# Shaping a nanobody against a strand of ThiS

A tyrosine lay in the middle of the site, on a β-strand of the sulfur carrier protein ThiS from Bacteroidota, with a helix phenylalanine nearby. The binder was a nanobody, varied by one substitution at a time. All structures and binding outcomes described here came from computation, and none was measured.

Target sequence: MEVLVNNELYAVQQGTTIAALLQFIQITTHKGIAVAINNQVIPKASWADKPLNNADNVTIIRATQGG

Starting nanobody: QVQLQESGGGLVQPGGSLRLSCAASGFSFSTHDTGWFRQAPGKEREFVAASSRLSGITNYADSVKGRFTISTDNAKNTVYLQMNSLNSGDTAVYYCAASPRHIVDPGVESFYDYWGQGTQVTVSS

Structure prediction before any mutation:
């Protein structure tokens, strides 16, 4: 199946979770990271159990220095 | 039009080395993930090696780890497979494959969009 992650296409197996995706792209610490799927923010507590669906639009946001 | 063309196959003695090349037209390897697969007579096609353009991470099948090296020359738009310490178990047709998508599991053939025609590698005395 296929998902968008920050506007780039990824080929992933069915059942791939947000946590598994983050590990693939080498985001090894979740501090300062937010994830939205289809413009809906997903709580960190759900990342290990939230599967991606075909054609999901995933946005990964890194916290920047606070303003 | 998109094409992948493998070359560099041939007959080699056991213990020998061979470098396969895969030239692309119609796209750039700098924007594609790549892989090598092989198929021996009477067997299913199996994963050999892959390179992720996102992280530079390479992956190898256990049977070739330490002997084969995948590399990319973006200036020549060519992917290579350096094969050392060849044995009879490496005899197969070798295929180059690519995808414009980031491939999370490189051993899954269906994730690759483009395939070459294959080049024969034969290891014999």

Residues are numbered sequentially along each chain, without an antibody numbering scheme. In the starting model, the nanobody's CDR3 loop ran along the target strand, with His102 and Val104 pairing with it through backbone hydrogen bonds. CDR2 approached the target's Tyr10, Ile25 and Gln26. Each mutant was compared with the parent sequence, meaning the best design up to that point.

## CDR3 beside the target strand

Phe111Asn was predicted to be damaging. The binder's phenylalanine had rested against target Ala11, Val12 and Gln13, whereas asparagine reached only Ala11. The short, polar side chain probably covered too little of this surface.

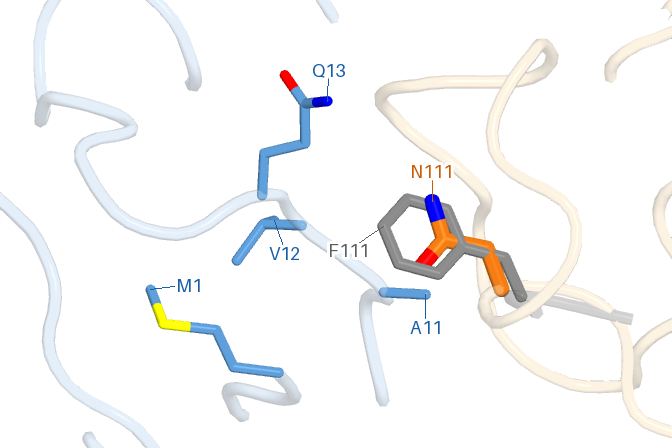
Close-up of Phe111Asn near target Ala11, Val12 and Gln13, with the old side chain in gray, the new one in orange and target residues in blue. Throughout, dashed lines are the polar contacts of just the one model drawn; the description keeps to bonds found in a majority of the models.

Arg101Ser came out behind in the prediction. The binder's arginine had lain against target Glu2, Leu9 and Ala11 and formed a salt bridge with Glu2. Serine has neither the reach nor the charge for this, and the mutant could not be placed reliably on the target.

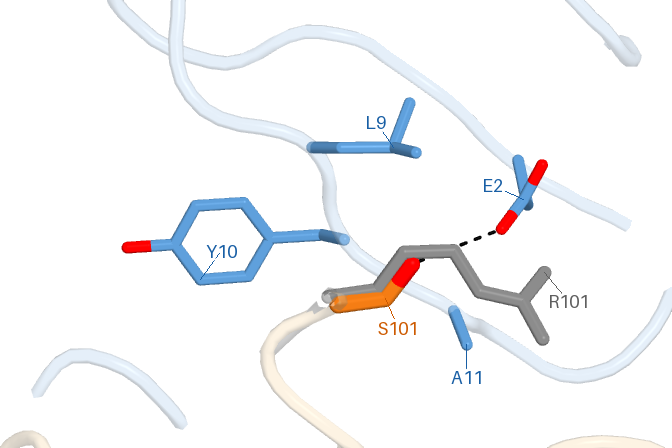
Arg101Ser beside target Glu2, Leu9, Tyr10 and Ala11.

Phe111Gln was predicted to be tolerated, and the parent sequence was retained. Glutamine lost the contact with target Gln13 but, being longer than asparagine, kept both Ala11 and Val12. An aromatic ring therefore seemed dispensable here.

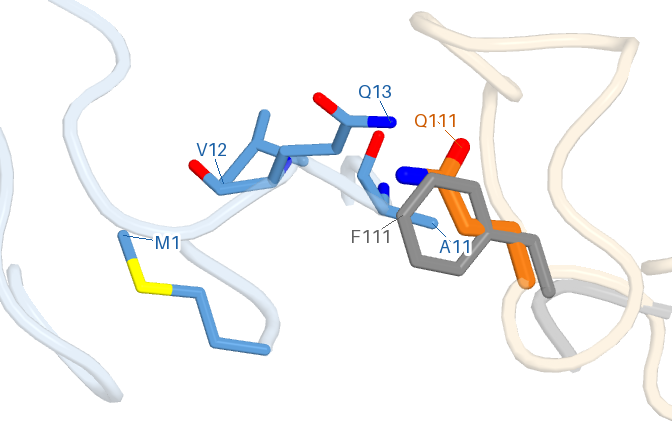
Phe111Gln with target Ala11, Val12 and Gln13.

## CDR2 and the region around Tyr10

Ile57Val ranked level with the parent sequence and was not adopted. Isoleucine in CDR2 had leaned on target Gln26, which the shorter valine only grazed. That contact apparently contributed little.

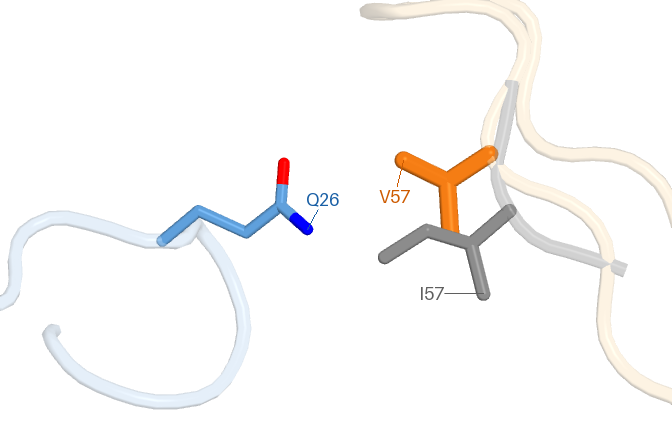
Ile57Val next to target Gln26.

Leu54Phe was predicted to weaken binding greatly. The CDR2 leucine had sat against target Tyr10 and Ile25, and with phenylalanine the modelled complex became uncertain. A broad, rigid ring may not have fitted the space available.

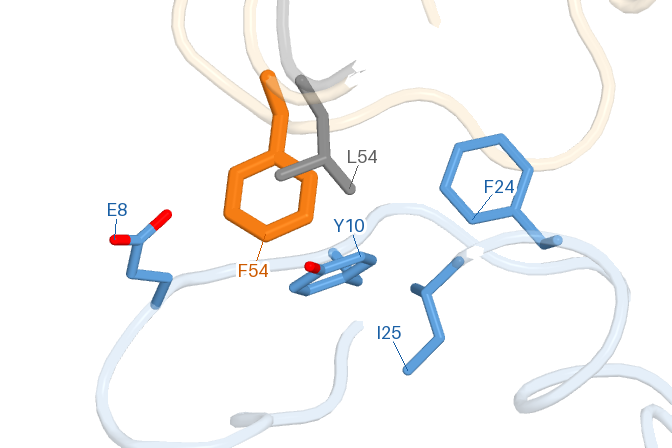
Leu54Phe among target Tyr10, Phe24 and Ile25.

For His102Ser, the predicted effect was strongly negative. The binder's histidine had hydrogen-bonded to target Glu8 and lain against Tyr10, while its backbone paired with Leu9 and Ala11. No dependable binding arrangement emerged with serine. Although serine has the same backbone groups, the imidazole ring may have been needed to hold them in register.

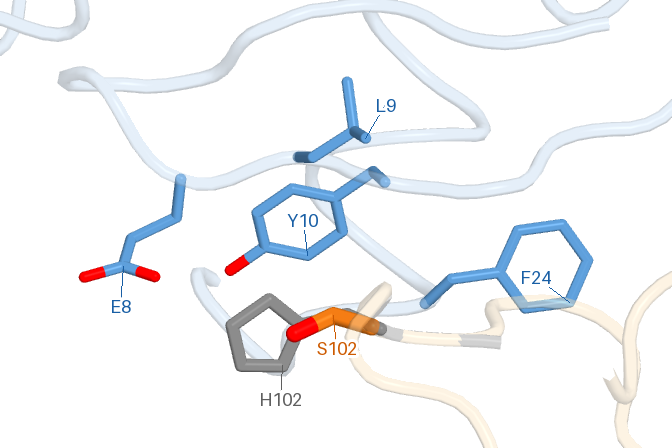
His102Ser with target Glu8, Leu9, Tyr10 and Phe24.

Ile103Lys ranked far lower. This CDR3 isoleucine had only brushed target Ala11 and Phe24, yet the lysine mutant had no trustworthy position on the target. Such light contacts did not explain the loss. A long, charged side chain may have disturbed the loop between the two strand-pairing residues.

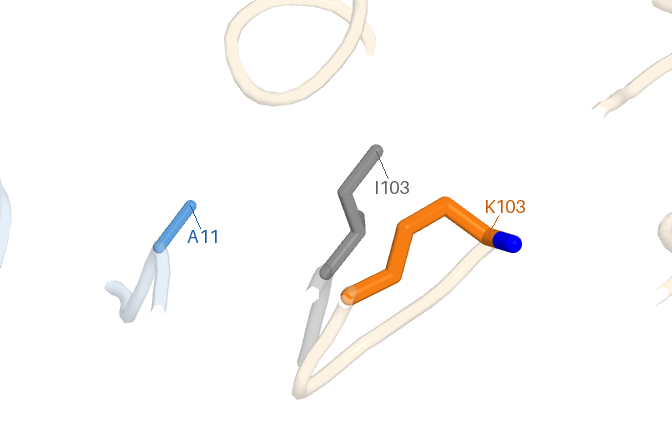
Ile103Lys near target Ala11.

## Side chains around Ala11

Arg101Phe fell far behind in the prediction. Phenylalanine offered bulk but could not replace the salt bridge to target Glu2, and the binding geometry was left unresolved. A hydrophobic ring seemed a poor stand-in for a flexible chain with a charged tip.

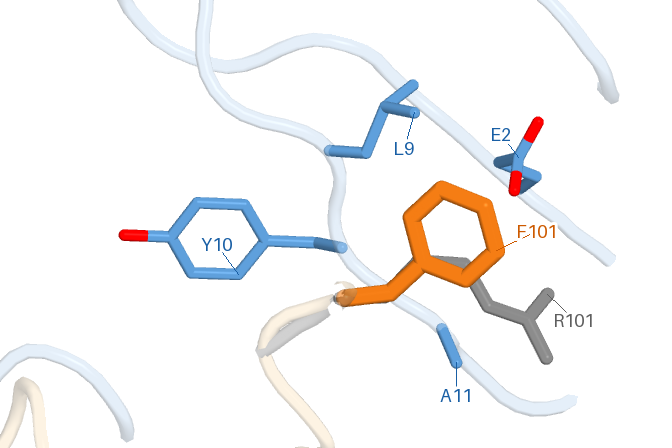
Arg101Phe, laid onto the earlier design's pose, with target Glu2, Leu9, Tyr10 and Ala11.

The predicted effect of Phe111Tyr was negative. Tyrosine kept the contacts with target Ala11 and Val12 and hydrogen-bonded to the backbone of Val12 and Gln13, though it no longer rested against Gln13. Glutamine had given up that same contact harmlessly, so the contacts did not account for the result. New hydrogen bonds need not be a net gain, since polar groups must shed water to form them.

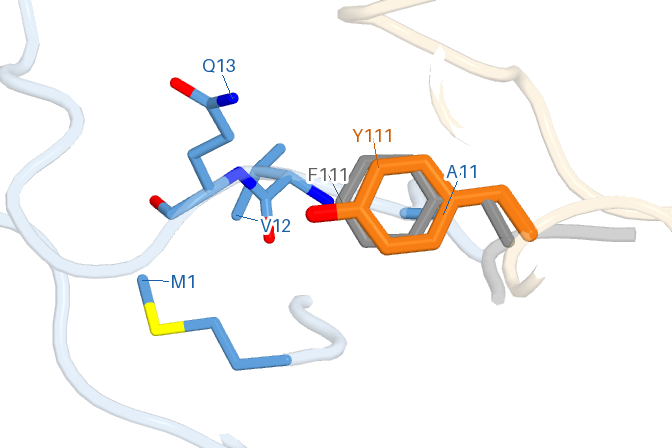
Phe111Tyr alongside target Ala11, Val12 and Gln13.

## Aliphatic positions and the neighbors of Glu2

Leu54Ile made no appreciable difference to the prediction, and leucine stayed. Isoleucine held the contact with target Tyr10 and lost the one with Ile25. Taken with the phenylalanine mutant, this suggested that a moderate size mattered more than exact branching.

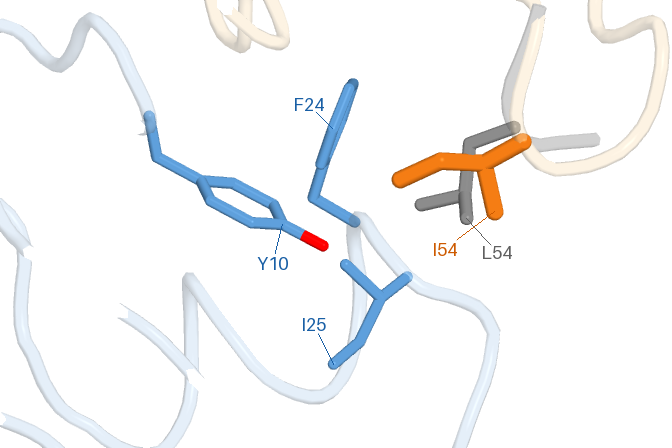
Leu54Ile with target Tyr10, Phe24 and Ile25.

Arg101Trp was predicted to be severely damaging. Arginine's contacts with target Glu2, Leu9 and Ala11 gave way to a complex that could not be modelled with confidence. All the replacements at this position had removed the positive charge, and the aromatic ones fared worst, perhaps because they also crowded the strand.

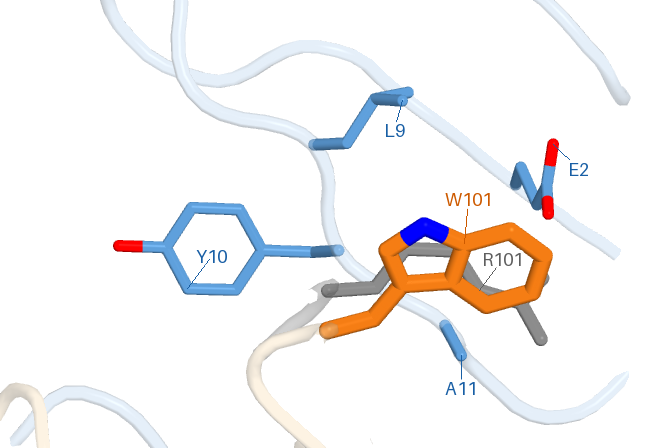
Arg101Trp beside target Glu2, Leu9, Tyr10 and Ala11.

Ile103Val was predicted to be advantageous and became the parent sequence. Valine, like isoleucine, made only glancing contact with target Ala11 and Phe24, so the contacts offered no explanation. A smaller β-branched residue may have suited the loop's shape, which would also fit the result with lysine.

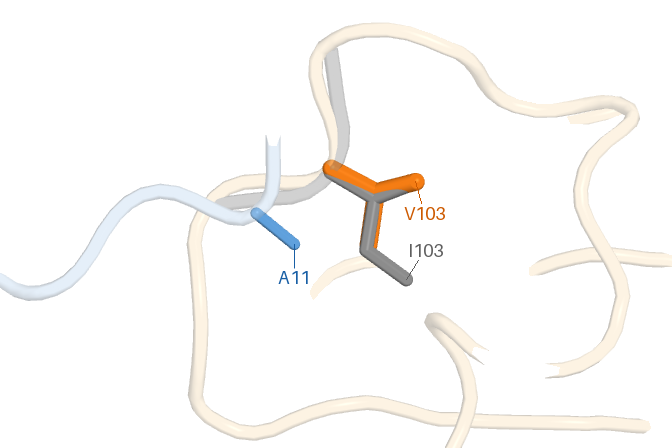
Ile103Val near target Ala11.

## CDR3 from Gln13 to Phe24

Asp105Gln, made on the Val103 parent, came out ahead in the prediction and was carried forward. The binder's aspartate had touched target Gln13 and hydrogen-bonded to its backbone. Glutamine did both and added a hydrogen bond to Thr16, although binder Leu54 lost contact with Tyr10. The longer, neutral amide, which can both donate and accept hydrogen bonds, probably suited this polar loop better.

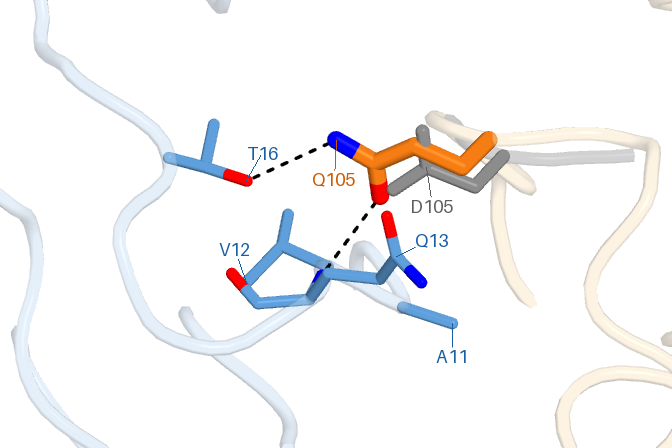
Asp105Gln with target Ala11, Val12, Gln13 and Thr16.

Val108Trp ranked much lower than the new parent sequence. Tryptophan lay against target Gln13 as valine had, but the surrounding interface shifted. Binder Val104 gained contact with Ile25, and Gln105 gained contact with Phe24 and a hydrogen bond to Gln13. Meanwhile, binder Ser55 lost a hydrogen bond to Gln26, His102 left Phe24, and Val104 lost its backbone pairing with Ala11. The large indole probably displaced the loop at a cost that the new contacts could not repay.

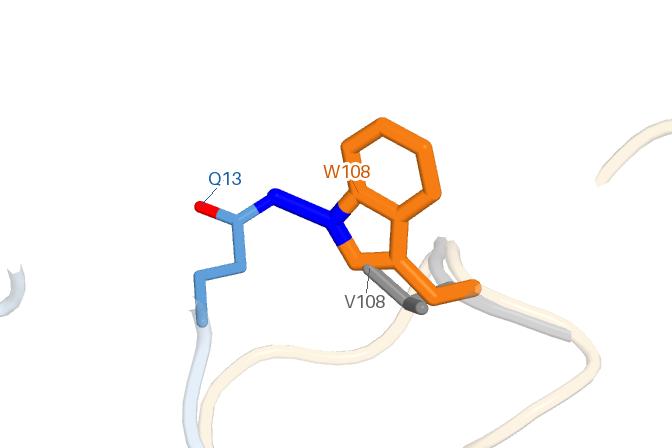
Val108Trp next to target Gln13.

Val108Ile was predicted to be tolerated without benefit, so valine remained. Isoleucine preserved the contact with target Gln13. The position seemed to have room for an extra methylene group, though not for an indole.

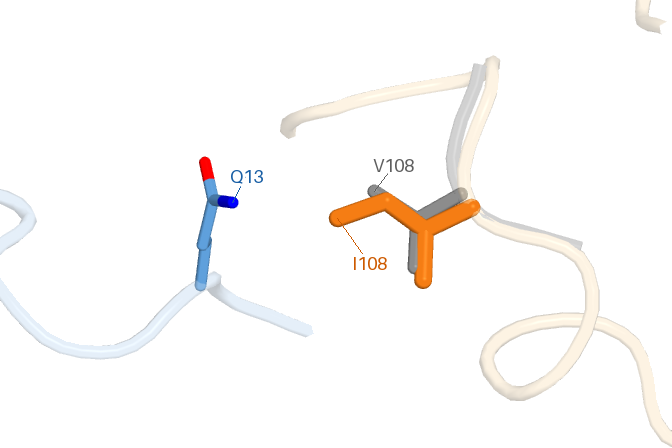
Val108Ile next to target Gln13.

His102Thr was predicted to weaken binding sharply. In this parent sequence, the histidine touched target Phe24 as well as Tyr10, besides hydrogen-bonding to Glu8 and the strand backbone. Threonine, like serine, yielded no reliable complex. A short hydroxyl side chain presumably could not both reach the glutamate and cover the aromatic rings.

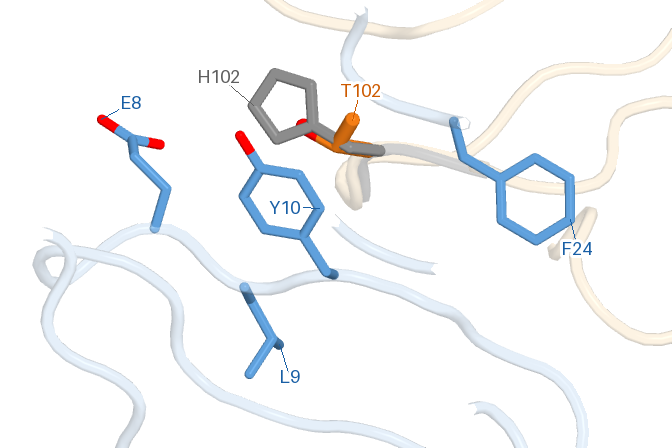
His102Thr with target Glu8, Leu9, Tyr10 and Phe24.

Gln105Leu had a large negative predicted effect. Leucine is close to glutamine in size, but its side chain cannot hydrogen-bond to target Thr16 or the Gln13 backbone, and the mutant's placement was uncertain. Since aspartate had also supported a modelled complex, polarity appeared to be the requirement.

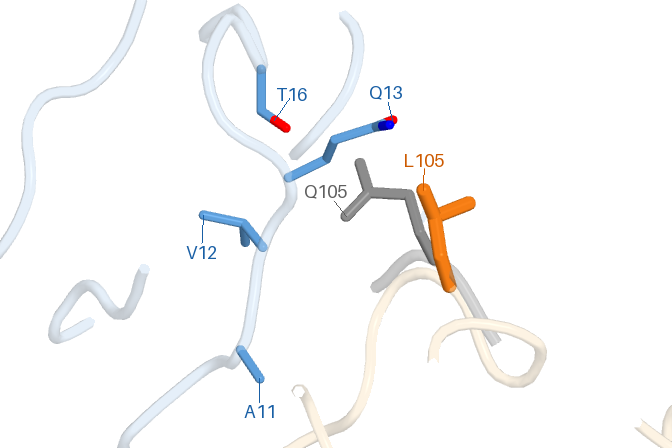
Gln105Leu with target Ala11, Val12, Gln13 and Thr16.

## CDR2 at the helix

Ser52Arg was predicted to strengthen binding and was kept. The CDR2 serine had scarcely reached target Phe24, whereas arginine lay against it and hydrogen-bonded to its backbone. Backbone carbonyls near the end of a helix are often good partners for a guanidinium group. This gain apparently outweighed the loss of binder Leu54's contact with Ile25 and Ser55's hydrogen bond to Gln26.

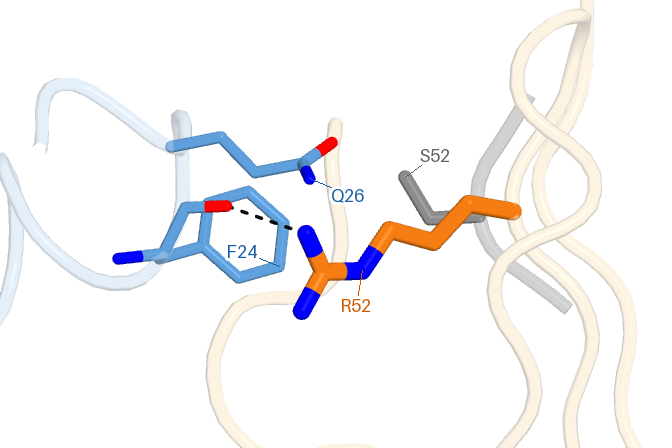
Ser52Arg with target Phe24 and Gln26.

## What the site asked of a binder

The best design overall carried Ser52Arg + Ile103Val + Asp105Gln. It ranked far higher than the starting nanobody in the prediction, and its interface was modelled with confidence.

Final nanobody: QVQLQESGGGLVQPGGSLRLSCAASGFSFSTHDTGWFRQAPGKEREFVAASRRLSGITNYADSVKGRFTISTDNAKNTVYLQMNSLNSGDTAVYYCAASPRHVVQPGVESFYDYWGQGTQVTVSS

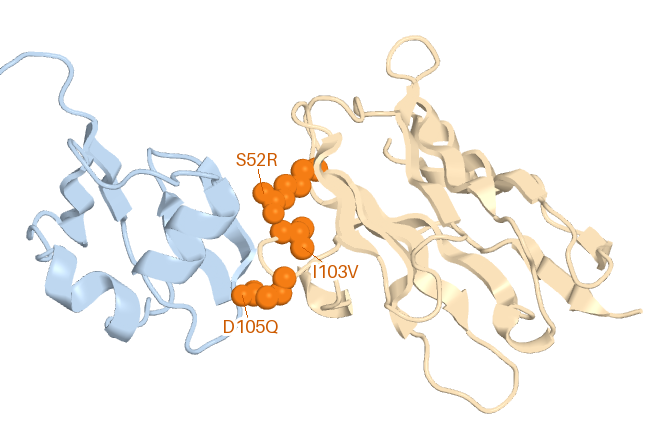
The whole final complex, with the target in pale blue, the binder in pale orange and the side chains that differ from the start as orange spheres.

The predictions favored a CDR3 paired with the target backbone at Leu9 and Ala11. On the binder, they favored arginine at 101 facing Glu2, histidine at 102 spanning Glu8, Tyr10 and Phe24, and a compact valine at 103. Val104, never varied, shared in the pairing and touched target Tyr10, Ala11, Val12 and Phe24. On the flanks, the preferred residues were glutamine at 105, hydrogen-bonding to Gln13 and Thr16, and arginine at 52, reaching Phe24.

Binder positions 54, 57 and 108 accepted modest aliphatic exchanges, and 111 accepted phenylalanine or glutamine but did worse with asparagine or tyrosine. The predictions argued against large rings at 54, 101 and 108, short hydroxyl side chains at 101 and 102, lysine at 103, and a nonpolar residue such as leucine at 105.